The target is a DNA-binding protein from Pseudomonadota, or possibly one domain of it.

Target sequence: MALNPAFVHELSLLMQFDLSSTQQGLKVHSDAAPETVAAAARLFELGLTDHVDGGYLTPQGHEAAEALHMVRRKLGR

Starting minibinder: QSLREIYEEADEGYNQYEADEAELDRSKAEGVLVQEIESPDYSLYRITFKDGTTAIFLRRDGKLYRLEKKQ

Co-folded model of the target and the binder:
Amino acid sequence: MALNPAFVHELSLLMQFDLSSTQQGLKVHSDAAPETVAAAARLFELGLTDHVDGGYLTPQGHEAAEALHMVRRKLGR
Amino acid sequence: QSLREIYEEADEGYNQYEADEAELDRSKAEGVLVQEIESPDYSLYRITFKDGTTAIFLRRDGKLYRLEKKQ
């Protein structure tokens, strides 16, 4: 499966959650770029966050974000 | 830079200027992306505005600061 722009925005937003603390939240304002707003809604639809504009990671969201951060570290990013 | 890393570097890597809660509230309302950590030891906020600039706030020991990264 190729990395399409929507998928990239979802990954990018998920990467912005700070996994060094269980108390980290995120909020995407309605005036943000439309693709970012859509990405936040998609993460919520998938059960990875607890609010349509972001909020906190669910347990499944934490697993996904952790995997992405691991990939980032392995690639030297 | 992660929010946790910002906190860990706050005293060595950032200038800290006293701020008030009204400034934080206005920034959170005006921002397009708000990232936050709320913990017993501190609260940290990174706010990204529409023009791409950011503001960083640290609440620690009952005081609120705006952080600016040192050169």
């Amino acid at each position: 499966m190729a990395l399409n722009p929507a998928f990239v925005h979802e990954l990018s937003l998920l990467m912005q959650f700070d996994l060094s603390s269980t108390q980290q939240g995120l909020k995407v304002h309605s005036d943000a770029a439309p693709e970012t707003v859509a990405a936040a809604a998609r993460l919520f639809e998938l059960g990875l966050t607890d609010h349509v504009d972001g909020g906190y990671l669910t347990p499944q969201g934490h697993e996904a974000a952790e995997a992405l951060h691991m990939v980032r570290r392995k690639l030297g990013r | 830079q992660s929010l946790r890393e910002i906190y860990e570097e706050a005293d060595e890597g950032y200038n800290q200027y006293e701020a008030d809660e009204a400034e934080l509230d206005r920034s959170k309302a005006e921002g397009v992306l708000v990232q936050e950590i709320e913990s017993p030891d501190y609260s940290l906020y990174r706010i990204t505005f529409k023009d791409g600039t950011t503001a960083i706030f640290l609440r620690r020991d009952g005081k609120l600061y705006r952080l600016e990264k040192k050169q």

All structures and outcomes here are computed rather than measured, and real binding may differ.

The first variant combines Q35→E, E36→S, I37→Y and Y45→F. Binder Q35 rests on target L26, E36 hydrogen-bonds to target G25 and Y56, I37 lies against target S21 and Q24, and Y45 has no steady contact. With these changes, predicted binding appears unaffected, and the starting design remains the current lead. Y37 adds contact with target Q23, perhaps offsetting lost hydrogen bonds, including that to Y56.

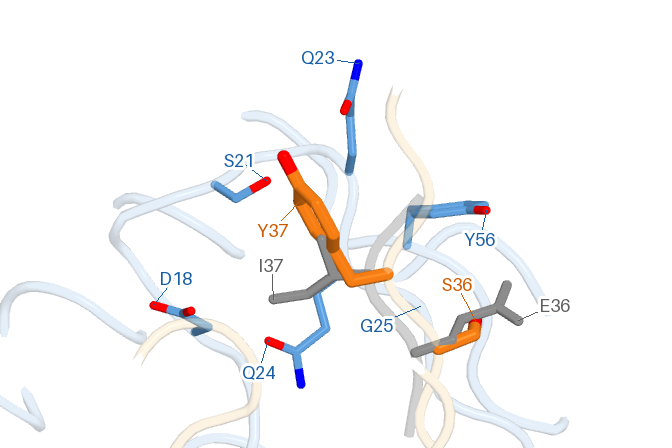
I37→Y and E36→S near target S21, Q23, Q24 and Y56, with old side chains gray, new ones orange and target residues blue. Only one of the repeated predictions is pictured each time, with dashes for its possible hydrogen bonds; the text goes by what most predictions agree on, which may be fewer bonds.

L3→M and L33→Y replace leucines that touch target Q24 and target L26 and V28, respectively. The modelled interaction roughly keeps the strength of the current lead, and neither change is retained. M3 only grazes the target, while Y33 holds V28 but not L26, suggesting some tolerance in this packing.

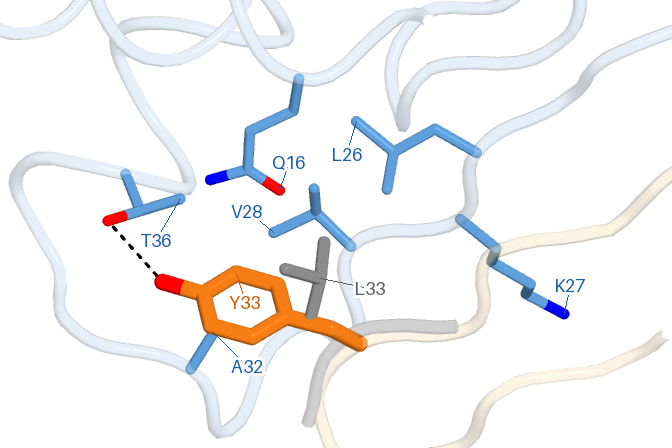
L33→Y beside target L26, K27 and V28.

V32→R and L33→I alter the binder's second strand, where V32 pairs backbones with target H29 and touches D31 and A32, and L33 meets target L26 and V28. Should the binder carry both, its affinity is expected to fall sharply. No reliable binding arrangement emerges, so contacts cannot explain the loss.

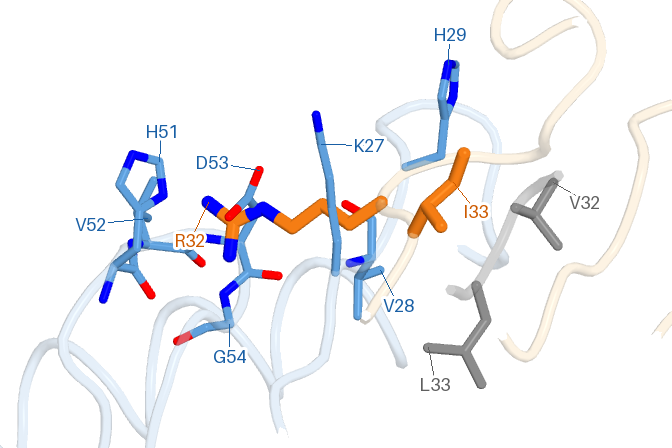
V32→R and L33→I, laid onto the earlier pose, near target K27, V28 and H29.

The next variant carries E30→G, L33→Q, Q35→H and I37→D. Binder E30 has no steady partner, L33 and Q35 share target L26, and I37 touches target S21 and Q24. In their presence, predicted binding appears enhanced, and this becomes the current lead. Q33 hydrogen-bonds to target Q16, H35 to target Q24 and the Q16 backbone, and D37 to target S21. Polar side chains plausibly suit these amide and hydroxyl groups, although no single change can be credited.

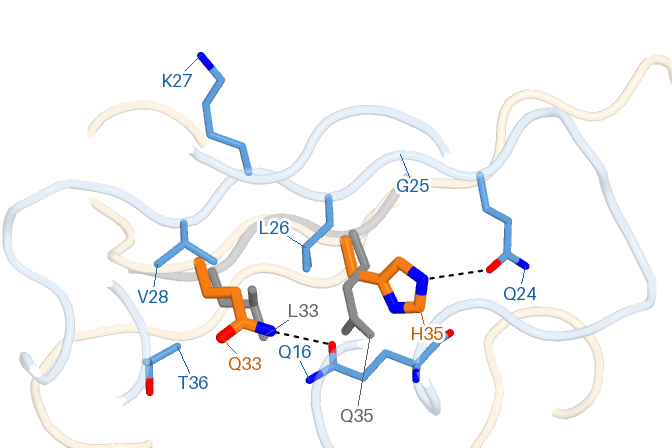
L33→Q and Q35→H among target Q16, Q24 and L26.

A29→R and V34→Q replace an alanine that brushes target H29 and a valine whose backbone pairs with target K27. The computed interaction loses much strength against the current lead, and the binder cannot be placed with confidence. Valine favors extended strands, so its removal may unsettle the pairing.

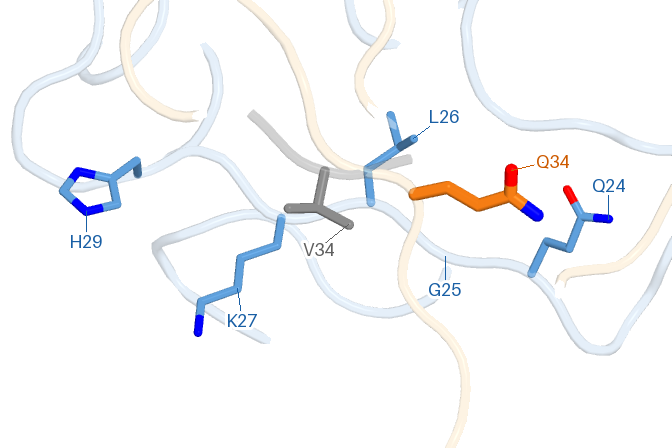
V34→Q beside target G25, L26 and K27.

K28→A and A29→R change neighbors in the binder's second helix, both just within reach of target H29. With this pair, affinity is predicted to rise, and the variant becomes the current lead. R29 lies against target H29 and forms a salt bridge with D31. The binder also shifts: V32 gives up its backbone bond to H29 and settles against target L13 and L26. Charge pairing and hydrophobic burial may both contribute, and the tolerance of arginine here casts suspicion on V34→Q in the preceding variant.

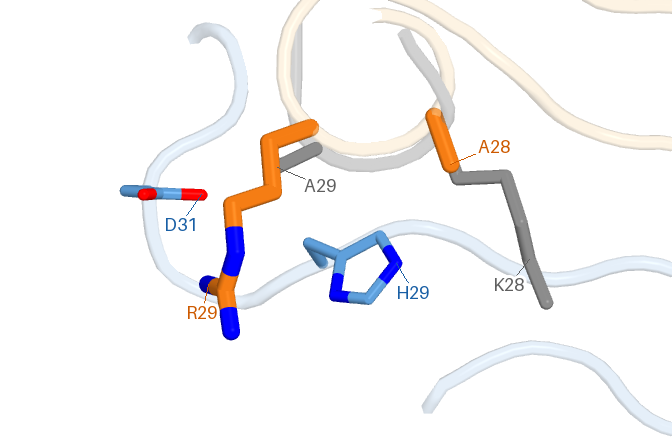
A29→R and K28→A near target H29 and D31, with the old binder laid onto the new pose.

R29→A and Q33→V replace that arginine and a glutamine that now pairs backbones with target K27. In their presence, predicted binding appears greatly diminished. No dependable complex forms in the model. Alanine cannot bridge to target D31, which may matter, but the two effects are not separated.

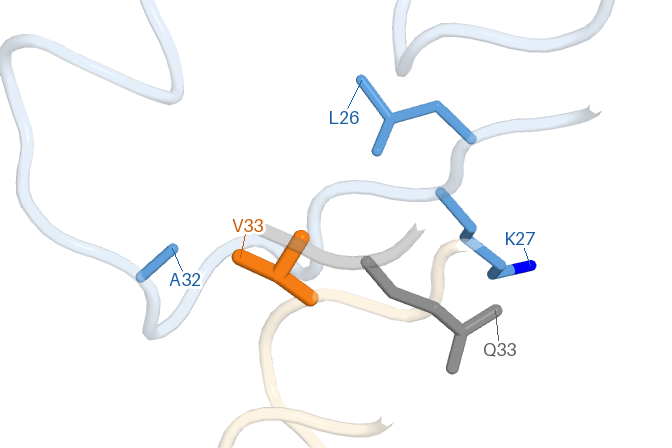
Q33→V near target L26, K27 and A32.

L3→M, R4→M and R46→Q come next. Binder L3 touches target Q24 and bonds through its backbone to D18, R4 skims target S20 and S21, and R46 forms a salt bridge with target D18 and a hydrogen bond to the Q16 backbone. The modelled interaction loses strength against the current lead. M3 keeps the backbone bond and M4 rests on S20, but Q46 has no steady contact, and binder T48 loses its bond to target Q16. Removing the charged partner of D18 is a likely contributor.

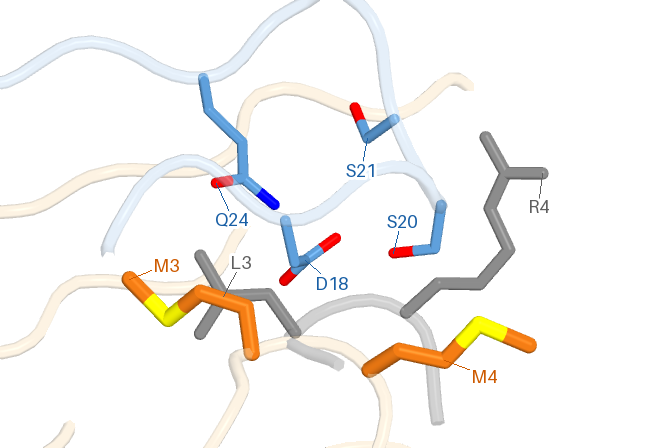
L3→M and R4→M near target D18, S20 and Q24.

K50→E reverses the charge of a binder loop residue that grazes target E35. Should the binder carry it, affinity is expected to rise, and the change joins the current lead. E50 merely brushes target A33, which does not explain the gain. Elsewhere, binder H35 and E36 acquire hydrogen bonds to target Y56 and S20, respectively, though E36 also approaches the like charge of D18.

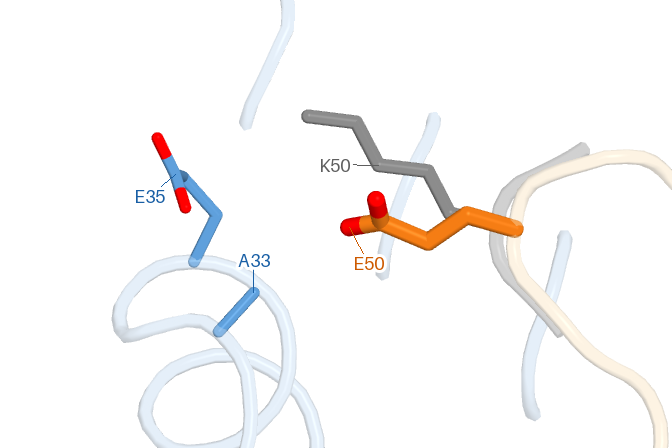
K50→E near target A33 and E35.

E36→T shortens that binder glutamate, which bonds to target S20 and Q24 and lies against S21. With threonine present, predicted binding appears diminished. T36 bonds to the backbone of target G25 instead, and binder D37 loses its pairing with target Q23. Threonine probably lacks the reach to serve this polar loop.

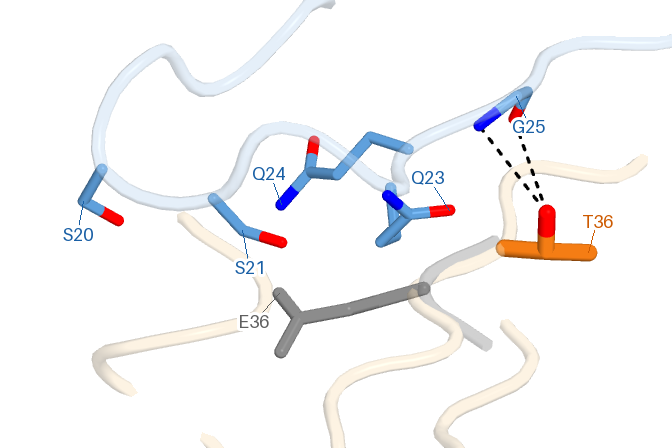
E36→T beside target S20, S21, Q24 and G25.

Another variant joins R4→E, R29→A, Q33→E and D37→Y. The original residues contact target S20, H29, K27 and Q23, in that order. The computed interaction is far weaker than that of the current lead, with no trustworthy placement of the binder. Trading arginines for a more acidic surface may be unfavorable near target D18 and D31.

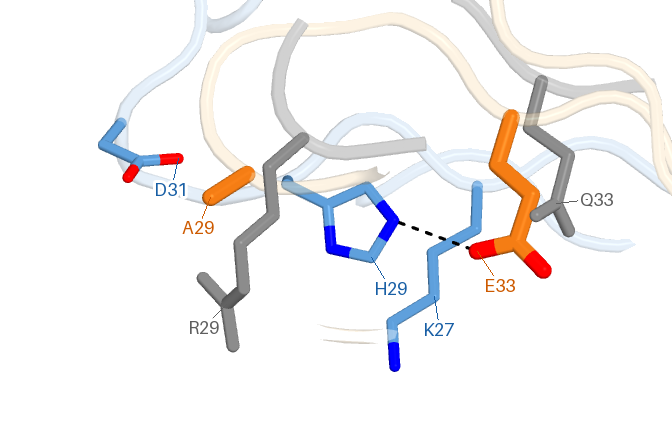
Q33→E and R29→A near target K27, H29 and D31.

S2→N, Q16→L and E38→L follow. Binder S2 touches target D18, the binder's own Q16 has no steady contact, and E38 hydrogen-bonds to target S21. With all three, affinity is predicted to rise, making this the current lead. N2 spans target D18 and S20, while neither leucine engages the target. Binder E36 now bonds to S21 and no longer crowds D18, and binder V32 and V34 regain contact with target L26 and Q24. The benefit may therefore be partly indirect.

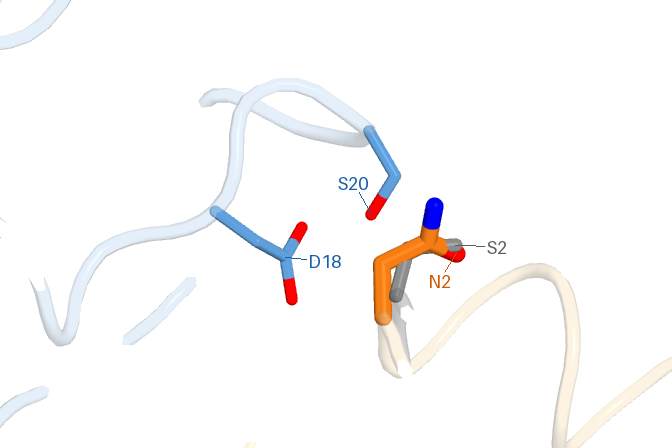
S2→N beside target D18 and S20.

R29→Y, Q33→Y and T48→S affect the binder's salt bridge to target D31, its backbone pairing with K27 and its hydrogen bond to Q16. In their presence, predicted binding appears severely diminished. The binder's position becomes uncertain, and tyrosine's inability to supply a positive charge at position 29 is one possible cause.

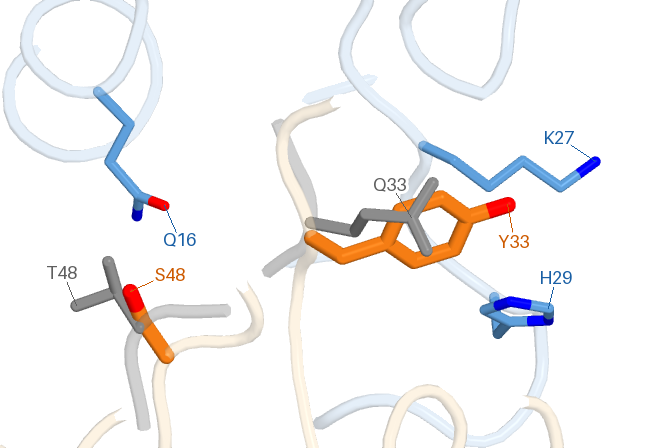
Q33→Y and T48→S near target Q16, K27 and H29.

E36→S trims a side chain that bonds to target S21 and Q24 and touches Q23. The modelled interaction loses strength against the current lead. S36 scarcely reaches those residues, again suggesting a need for length. The same change was tolerated in the first variant, but among other changes and before the binder shifted.

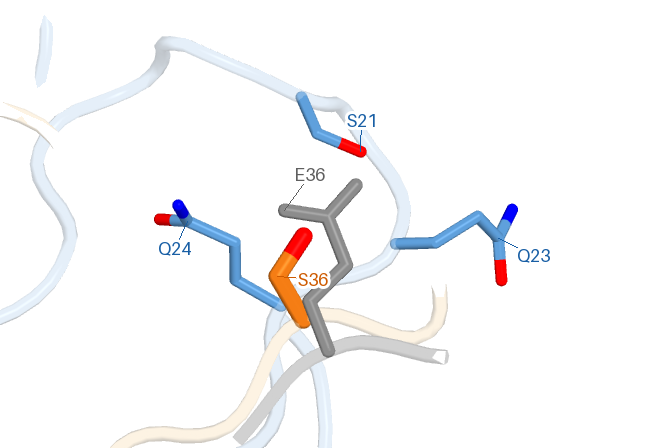
E36→S beside target S21, Q23 and Q24.

A28→Q, R29→F, H35→Q and T48→S arrive together. Binder A28 brushes target H29, R29 engages H29 and D31, H35 pairs with target G25, and T48 bonds to target Q16. Should the binder carry this set, its affinity is expected to fall steeply. No credible arrangement remains to inspect, though, as with other steep losses since the shift, R29 is among the residues replaced.

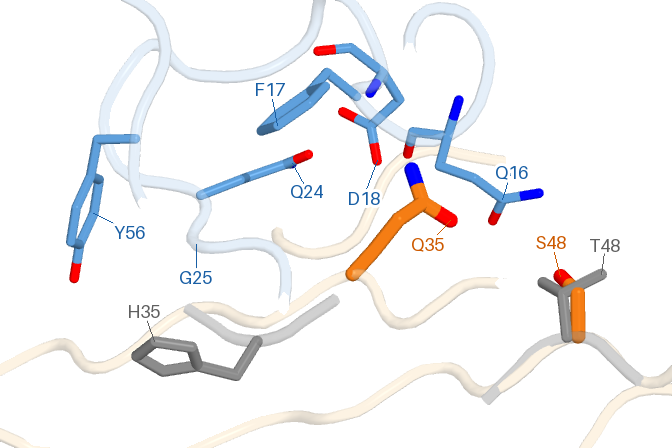
H35→Q and T48→S, laid onto the earlier pose, near target Q16, G25 and Y56.

V32→R alone replaces the valine nestled among target L13, Q16, L26 and V28. In its presence, predicted binding appears greatly diminished. The model finds no convincing complex, probably because a long, charged side chain fits poorly in this largely hydrophobic patch. Arginine here also accompanied a large loss before the shift, when its surroundings differed.

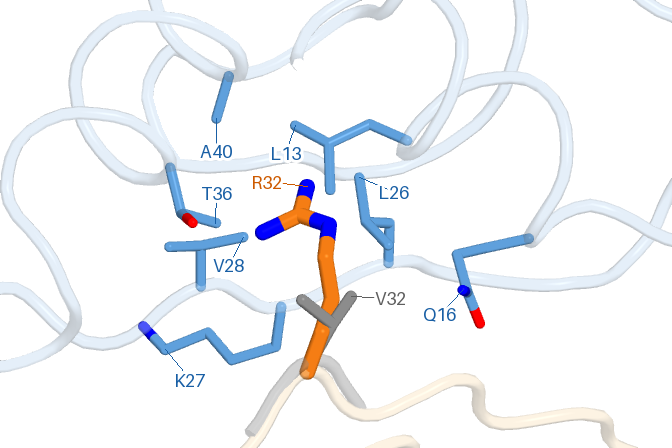
V32→R, laid onto the earlier pose, among target L13, Q16, L26 and V28.

The best design overall carries S2→N, Q16→L, K28→A, A29→R, E30→G, L33→Q, Q35→H, I37→D, E38→L and K50→E, and is predicted to bind far better than the starting design.

Final sequence: QNLREIYEEADEGYNLYEADEAELDRSARGGVQVHEDLSPDYSLYRITFEDGTTAIFLRRDGKLYRLEKKQ

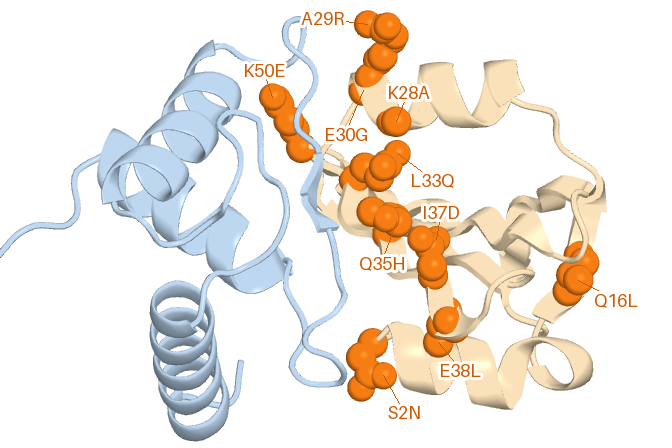
The whole final complex, with the target pale blue, the binder pale orange and side chains that differ from the start as orange spheres.

The predictions favor a binder strand that pairs with target K27 and G25 through positions 33 and 35, where glutamine and histidine serve, with valine between them. Position 32 suits a compact hydrophobic residue facing target L13, L26 and V28, and position 36 a long polar one, such as glutamate, reaching target S21 and Q24. Around this strand, the favored design has arginines at 29 and 46 opposite target D31 and D18, threonine at 48 against target Q16, N-terminal residues along D18 and S20, and glutamate rather than lysine at 50. Single changes argue against arginine at 32 and short side chains at 36. Removing either salt-bridging arginine also looks unfavorable, although that evidence comes only from combined changes.